An arginine projected from a short helix at the centre of our site, its long, positively charged side chain flanked by a lysine and a phenylalanine. It belonged to our target, a DUF2442 domain-containing protein from Bacillota, and the binder facing it was a nanobody. Every structure and binding effect here, however believable, was computed rather than measured.

The target sequence: MEIGLREIKTVYPIGNHHLILEFDEDDYRVVDIRPFLRGPMFEPLMDGAFFKRARVDHESGTVTWPNGADLDPQVLYENSVPLKLRSVERKNIRFRR

The starting nanobody: QVQLVESGGGLVQAGGSLRLSCAASRSISDIYAMGWYRQAPGKQRELVADILSDGSTYYADSVKGRFTIARDNAKNTAYLQMNSLKPEDTAVYYCNAALRPSSSDELWGQGTQVTVSS

In silico complex, binder last:
């Protein structure tokens, strides 16, 4: 497995524990992270306000939360689906709730 | 660079109140998130409360209803009003400012001791 080939540039937490992720230019993906919400480190993410505190660690390109939970960018990519953005630049992306 | 200046800690009896302040050297509107973590002896640091650039707030369950966070954009300052303080709130409180949704873009204050006596 080629760890570190994919870096997350930007994360947008949206409703129902979904993330919109920007990888390379114009490669936007949507992932449902509910399958990963197990154990003491990830159970706090069930709280929607806490989930919304997702951040990108610029050094590793992972998504992290304030309690130290993180998700590997390759795992997120492999479990994501492409977000089809008709005729819009990324700055015009609308977030679903 | 953004610098964080903290104030407002101290010793207070249970049931009392304190107000923490954290002033950022840049406009708060340029800061993605501002808030406080706390760390008691022998415990891991925990997020107490924060406020995002869109105005949304988060509070740890242990402080909901007792603590209120706010931003004053004109003063580049965040405030944490802590009411109905309990001995278990005793900790060092650290202001945190995130410039973007990335942990590498965070700044930390020096920490302010809050001690709540029974």
């Amino acid at each position: 497995m080629e760890i570190g080939l994919r870096e997350i540039k930007t994360v947008y937490p949206i409703g129902n524990h979904h993330l919109i992720l920007e990888f390379d230019e114009d490669d936007y993906r949507v992932v449902d992270i509910r399958p990963f919400l197990r154990g003491p480190m990830f159970e706090p993410l069930m709280d929607g306000a806490f989930f919304k505190r997702a951040r990108v660690d610029h050094e590793s390109g992972t998504v992290t939360w304030p309690n130290g939970a993180d998700l590997d960018p390759q795992v997120l990519y492999e479990n994501s689906v492409p977000l089809k953005l008709r005729s819009v630049e990324r700055k015009n992306i609308r977030f679903r709730r | 660079q953004v610098q964080l200046v903290e104030s407002g800690g101290g010793l207070v009896q249970a049931g009392g109140s304190l107000r923490l302040s954290c002033a950022a050297s840049r406009s708060i509107s340029d800061i993605y998130a501002m808030g406080w973590y706390r760390q008691a002896p022998g415990k891991q640091r925990e997020l107490v409360a924060d406020i995002l650039s869109d105005g949304s707030t988060y509070y740890a369950d242990s402080v909901k209803g007792r603590f209120t966070i706010a931003r004053d954009n004109a003063k580049n300052t965040a405030y944490l009003q802590m009411n109905s303080l309990k001995p278990e709130d005793t900790a060092v409180y650290y202001c945190n400012a995130a410039l973007r949704p990335s942990s590498s873009d965070e700044l930390w204050g020096q920490g302010t001791q809050v001690t709540v006596s029974s």

Residues were numbered sequentially along each chain, without an antibody numbering scheme. At the outset, the binder's CDR2 lay against the helix, with Asp50 salt-bridged to that arginine, target Arg53. CDR3 made backbone hydrogen bonds to target Val56 on a strand, and framework residues Tyr37 and Leu47 rested on target Pro66. All swaps were made in the binder, and each mutant was compared with the incumbent, the best design up to that point.

## Mutant 1: positions 50, 58 and 101

We began with serine in place of Asp50, glutamate in place of Tyr58 and histidine in place of Pro101. In CDR2, Asp50 had paired with target Arg53, while Tyr58 had leaned on target Ala49, Phe50 and Arg53. Pro101, in CDR3, had only grazed the target's Ala54 to Val56.

These swaps were expected to weaken the complex. No reliable pose emerged. Losing a salt bridge and an aromatic ring together could have been costly, though the swaps could not be judged separately.

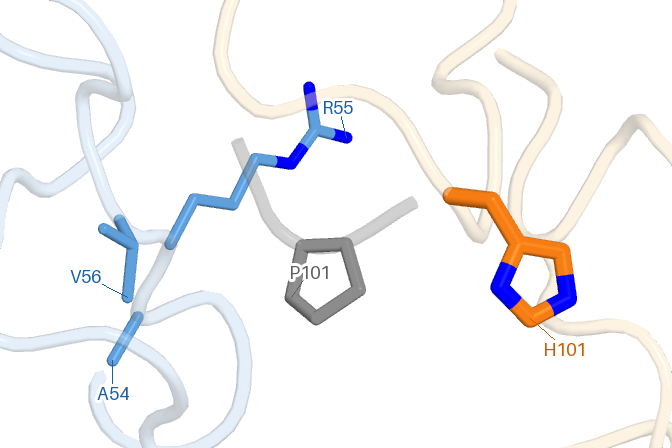
Histidine in place of Pro101, superimposed near target Ala54, Arg55 and Val56, with the old side chain gray, the new one orange and the target's residues blue. Each close-up shows one of several predicted models, with close polar atoms joined by dashes; some don't hold up in repeat predictions, and the text doesn't count them.

## Mutant 2: positions 58, 101 and 104

Next came phenylalanine in place of Tyr58, phenylalanine in place of Pro101 and glycine in place of Ser104. The tyrosine had sat on the target helix, the proline had brushed the strand, and Ser104, in CDR3, had rested against target His58.

The predicted verdict was an impaired binder. Its placement was uncertain. Position 58 lost only a hydroxyl, but removing a proline and adding a glycine might have left CDR3 too flexible.

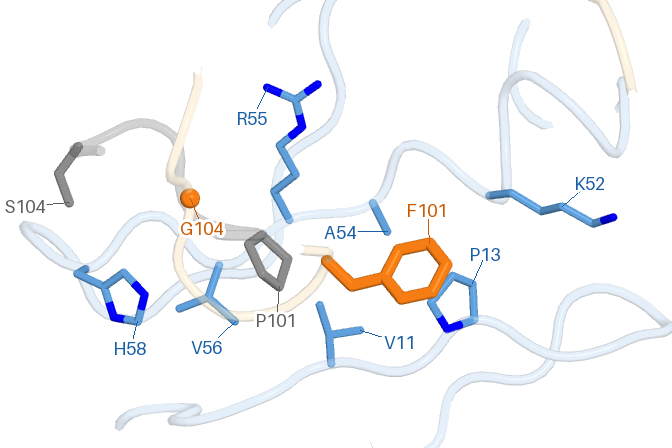
Phenylalanine in place of Pro101 and glycine in place of Ser104, with target Val11, Pro13, Lys52, Ala54, Arg55, Val56 and His58.

## Mutant 3: positions 98, 101 and 104

This mutant carried proline in place of Ala98, leucine in place of Pro101 and phenylalanine in place of Ser104, all in CDR3. Ala98 had just reached target Arg55, Pro101 had skimmed the same stretch, and Ser104 had met target His58.

With these swaps, the target was predicted to find the nanobody a looser partner. No dependable contacts could be read. Moving a proline and adding bulk may have reshaped the loop.

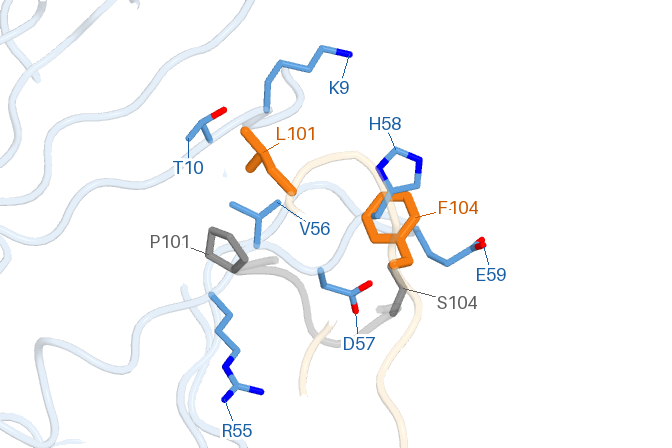
Phenylalanine in place of Ser104 and leucine in place of Pro101, superimposed near target Lys9, Thr10 and Arg55 through Glu59.

## Mutant 4: positions 32, 52 and 103

Here we had valine in place of Tyr32, tyrosine in place of Leu52 and alanine in place of Ser103. Tyr32, in CDR1, had lightly touched target Lys52, and Leu52, in CDR2, had lain against target Arg53. Ser103, in CDR3, had made a backbone hydrogen bond to target Val56.

The computed affinity trailed the incumbent's. The pose was unresolved. Alanine could in principle keep a backbone bond, so suspicion fell more on the size changes beside the helix.

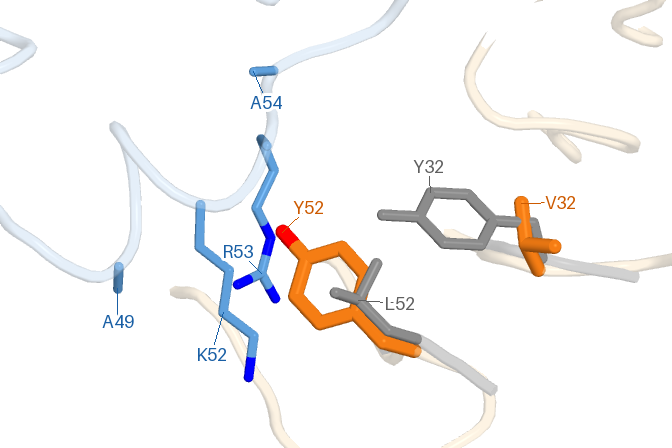
Tyrosine in place of Leu52 and valine in place of Tyr32, superimposed near target Ala49, Lys52, Arg53 and Ala54.

## Mutant 5: position 101

Then came tyrosine in place of Pro101, alone. The proline had made only glancing contact with target Ala54, Arg55 and Val56.

Compared with the incumbent, this produced looser modelled binding. Again there was no trustworthy pose. Histidine, phenylalanine and leucine here had also accompanied setbacks, suggesting that the compact, backbone-restraining proline helped shape CDR3.

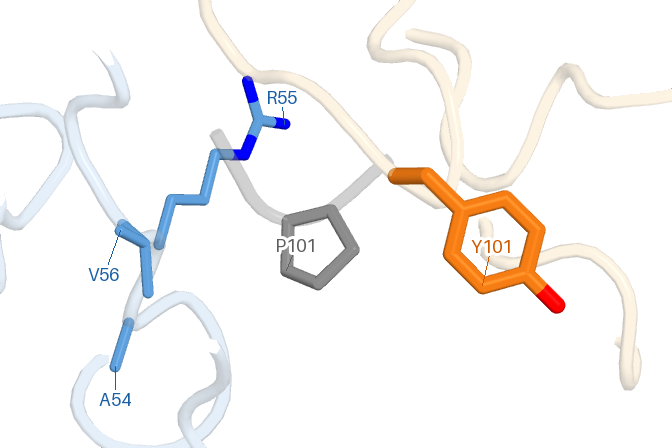
Tyrosine in place of Pro101, superimposed near target Ala54, Arg55 and Val56.

## Mutant 6: positions 32, 58 and 102

This one combined phenylalanine in place of Tyr32, tryptophan in place of Tyr58 and glycine in place of Ser102. Tyr32 had grazed target Lys52, and Tyr58 had covered target Ala49, Phe50 and Arg53. The backbone of Ser102, in CDR3, had hydrogen-bonded to target Val56.

Under these swaps, interaction with the target was predicted to be strongly favored, and the mutant became the incumbent.

The pose shifted. Phe32 now settled against target Lys52, Trp58 lay on target Asp47 and Phe50, and Gly102 bonded to the backbone of target Ala54. Binder Leu52 moved from target Arg53 to Ala49, binder Ala33 met Arg53, and binder Leu47 reached target Phe50. Plausibly, the broad indole offered more nonpolar surface, the phenyl ring suited the lysine's hydrocarbon stem, and glycine let CDR3 fit closer. The credit belonged to the combination.

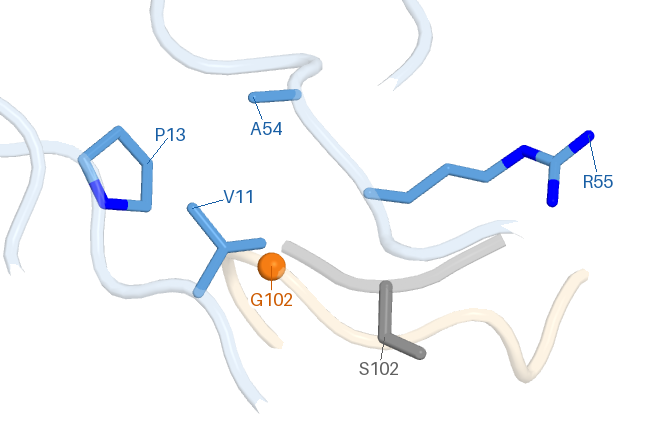
Glycine in place of Ser102, superimposed near target Val11, Pro13, Ala54 and Arg55.

## Mutant 7: positions 32 and 100

We moved to leucine in place of Phe32 and asparagine in place of Arg100. Phe32 had rested on target Lys52, while Arg100, in CDR3, had no lasting partner.

The pair was expected to weaken the complex greatly. No convincing pose remained. Leucine, like valine earlier, may have been a poor substitute for a flat ring, although neither was tested alone.

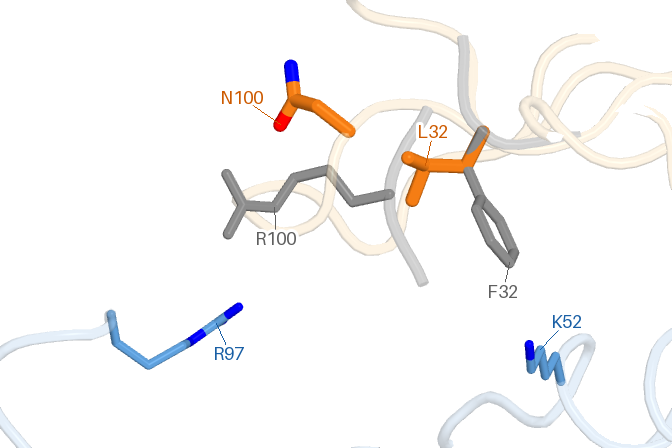
Leucine in place of Phe32 and asparagine in place of Arg100, superimposed near target Lys52 and Arg97.

## Mutant 8: position 104

The only swap here was glycine in place of Ser104. In the incumbent, this serine just brushed target Arg55, Val56 and His58.

The computed verdict was a severely impaired binder. It could not be placed reliably. Such faint contacts hardly explained the loss, so perhaps serine steadied the loop in a way glycine could not.

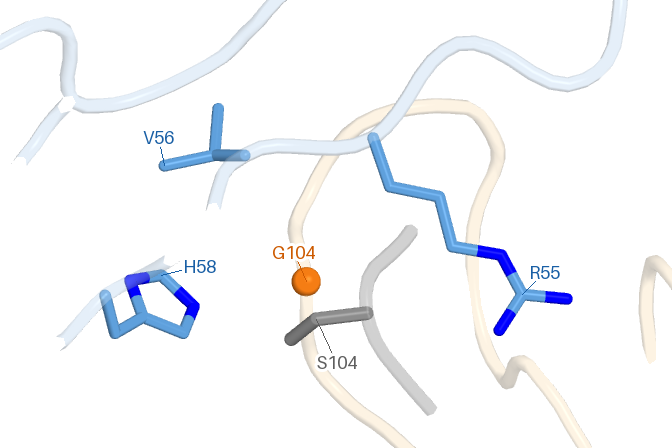
Glycine in place of Ser104, with target Arg55, Val56 and His58.

## Mutant 9: positions 33 and 102

Next we had arginine in place of Ala33 and serine in place of Gly102. Ala33, in CDR1, had nestled against target Arg53, and Gly102 had bonded to the backbone of target Ala54.

The target was predicted to find this a much looser partner. Its pose was in doubt. A long cation beside the target's arginine invited crowding and repulsion, but the serine could equally have been responsible.

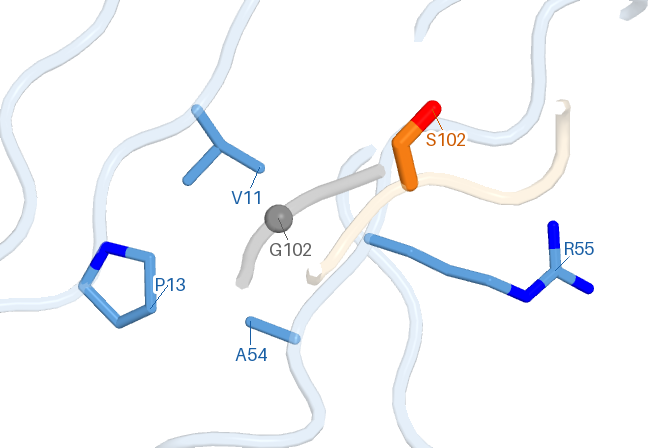
Serine in place of Gly102, superimposed near target Val11, Pro13, Ala54 and Arg55.

## Mutant 10: positions 58, 99 and 106

This mutant brought arginine in place of Trp58, arginine in place of Leu99 and phenylalanine in place of Glu106. Trp58 had covered target Asp47 and Phe50. In CDR3, Leu99 had no regular contact, while Glu106, originally paired with target Arg55, now formed a salt bridge with Arg53.

The modelled affinity fell far behind the incumbent's. No firm pose was found. Together, the swaps removed the indole and made the binder more positive, probably a poor match for this basic site.

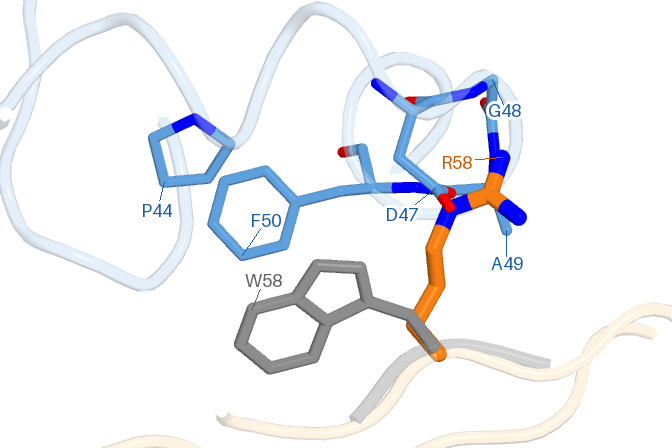
Arginine in place of Trp58, superimposed near target Pro44, Asp47, Gly48, Ala49 and Phe50.

## Mutant 11: position 106

Then we had tryptophan in place of Glu106, on its own. The glutamate had been salt-bridged to target Arg53.

Against the incumbent, this produced far looser predicted binding. The contacts were unresolved. Aromatic rings can stack on arginine, but here one apparently could not replace a well-placed carboxylate, consistent with the preceding phenylalanine mutant.

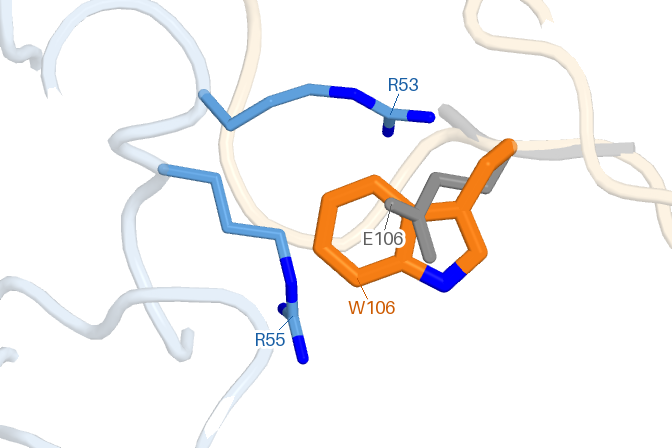
Tryptophan in place of Glu106, superimposed near target Arg53 and Arg55.

## Mutant 12: position 102

Serine in place of Gly102 now appeared alone. The glycine's backbone had been hydrogen-bonded to target Ala54.

Under this swap, the modelled interaction was strongly disfavored. No credible pose survived. Serine had been accommodated in the starting design, so the shifted arrangement probably needed glycine's small size or backbone freedom. This swap could also have accounted for mutant 9, leaving the effect of arginine at 33 unknown.

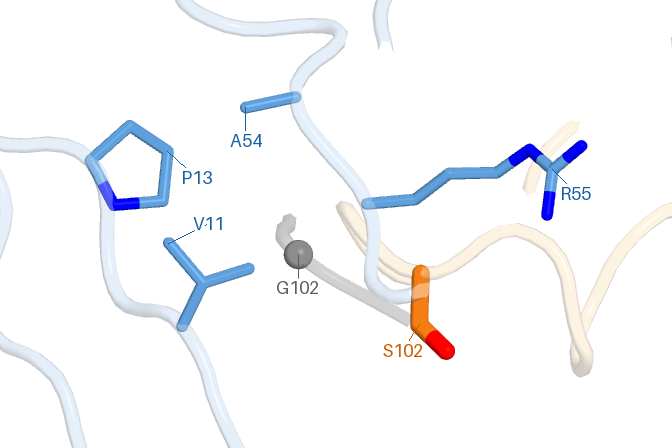
Serine in place of Gly102 as a single swap, superimposed near target Val11, Pro13, Ala54 and Arg55.

## Mutant 13: position 98

Here the swap was tyrosine in place of Ala98. This alanine, early in CDR3, had been at the fringe of target Arg53.

The tyrosine was expected to weaken the complex substantially. The binder had no settled placement. A large ring may have crowded the arginine or distorted CDR3, as proline might have done earlier.

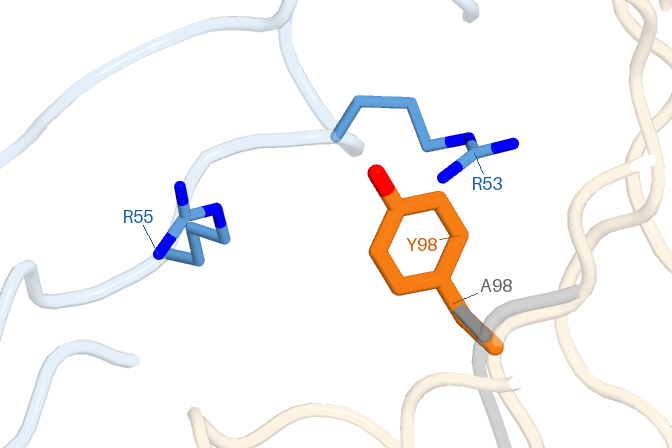
Tyrosine in place of Ala98, superimposed near target Arg53 and Arg55.

## Mutant 14: position 100

We came to glutamate in place of Arg100, a charge reversal in CDR3. The arginine had held no persistent contact with the target.

The predicted verdict was an improved binder, and it took over as incumbent.

Glu100 found no steady partner either, and binder Gly102 lost its hydrogen bond to target Ala54, so direct contacts did not explain the gain. With target Arg96 and Arg97 nearby, longer-range electrostatics was a reasonable guess. Neutral asparagine had accompanied a loss, but alongside the removal of Phe32.

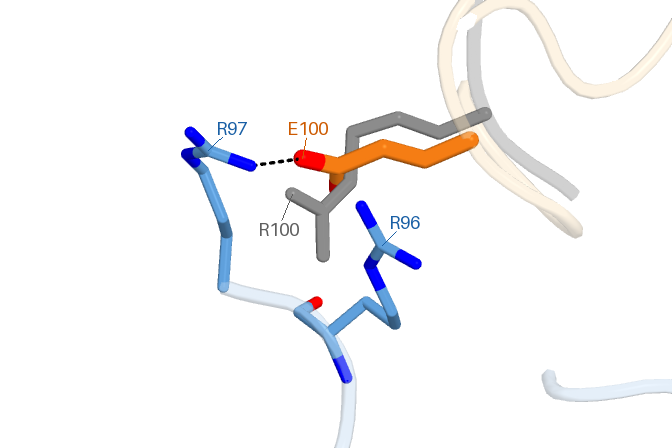
Glutamate in place of Arg100, with target Arg96 and Arg97.

## Mutant 15: positions 30 and 53

This mutant paired leucine in place of Asp30, in CDR1, with aspartate in place of Ser53, in CDR2. Neither original residue had touched the target consistently.

The target was predicted to find this nanobody a tighter partner, and both swaps joined the incumbent.

The new side chains also lacked steady contacts. Elsewhere, binder Ser104 gained a hydrogen bond to the backbone of target Val56, while binder Asp54 lost its salt bridge to target Lys52. Net charge was unchanged, so a subtle adjustment of the loops seemed possible, with neither swap separately creditable.

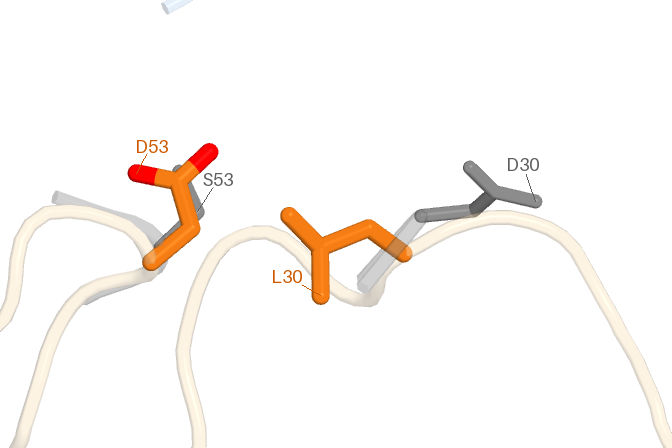
Aspartate in place of Ser53 and leucine in place of Asp30, with no target residue close enough to be drawn.

## Mutant 16: positions 58, 102 and 106

Here we had tyrosine in place of Trp58, serine in place of Gly102 and aspartate in place of Glu106. Trp58 had lain on target Asp47 and Phe50, and Glu106 had paired with target Arg53. Gly102 had lightly touched target Val11, Pro13 and Ala54 to Val56.

The computed affinity trailed the incumbent's by a wide margin, and the incumbent stayed. No reliable pose emerged. Serine at 102 had already been damaging alone, so any cost of the smaller ring or shorter acid remained uncertain.

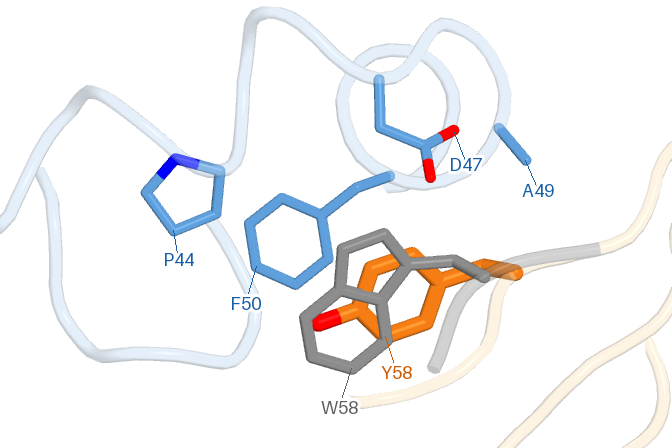
Tyrosine in place of Trp58, with target Pro44, Asp47, Ala49 and Phe50.

## What this target wanted

The best design overall was mutant 15, predicted to bind far better than the start and with a confidently modelled interface. It carried forward Leu30, Phe32, Asp53, Trp58, Glu100 and Gly102.

Its sequence: QVQLVESGGGLVQAGGSLRLSCAASRSISLIFAMGWYRQAPGKQRELVADILDDGSTWYADSVKGRFTIARDNAKNTAYLQMNSLKPEDTAVYYCNAALEPGSSDELWGQGTQVTVSS

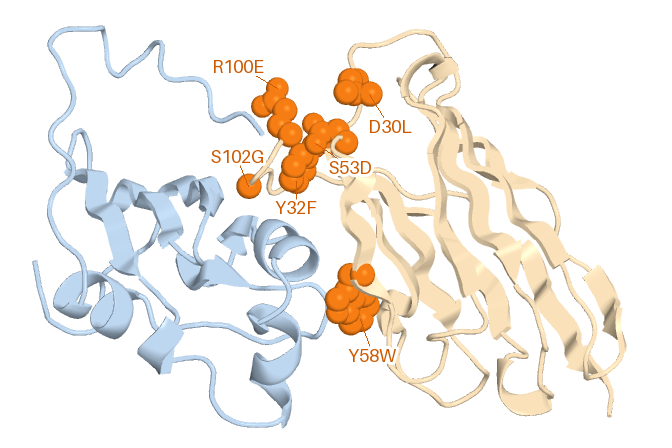
The whole final complex, with the target pale blue, the binder pale orange and the side chains that differ from the start as orange spheres.

The predictions favored a binder built around target Arg53. Binder Asp50 and Glu106 supplied its salt bridges, Asn96 hydrogen-bonded to it, and small Ala33 fitted alongside. Around that polar centre, they favored aromatic and nonpolar side chains: Phe32 on target Lys52, Leu52 on target Ala49 and Lys52, Trp58 on target Asp47 and Phe50, Leu47 on target Phe50 and Pro66, and Tyr37 on that same proline.

In CDR3, they favored small or shape-setting residues: alanine at 98, glycine at 102, serine at 104 for its bond to target Val56, and proline at 101, which ended up against target Tyr12, Pro13 and Arg96. They also preferred glutamate to arginine at 100.

The clearest things to avoid, each predicted to hurt on its own, were tyrosine at 98 or 101, glycine at 104, tryptophan in place of Glu106 and, once the pose had shifted, serine at 102. More tentatively, the predictions argued against giving up the rings at 32 and 58 or bringing more positive charge to this already basic surface.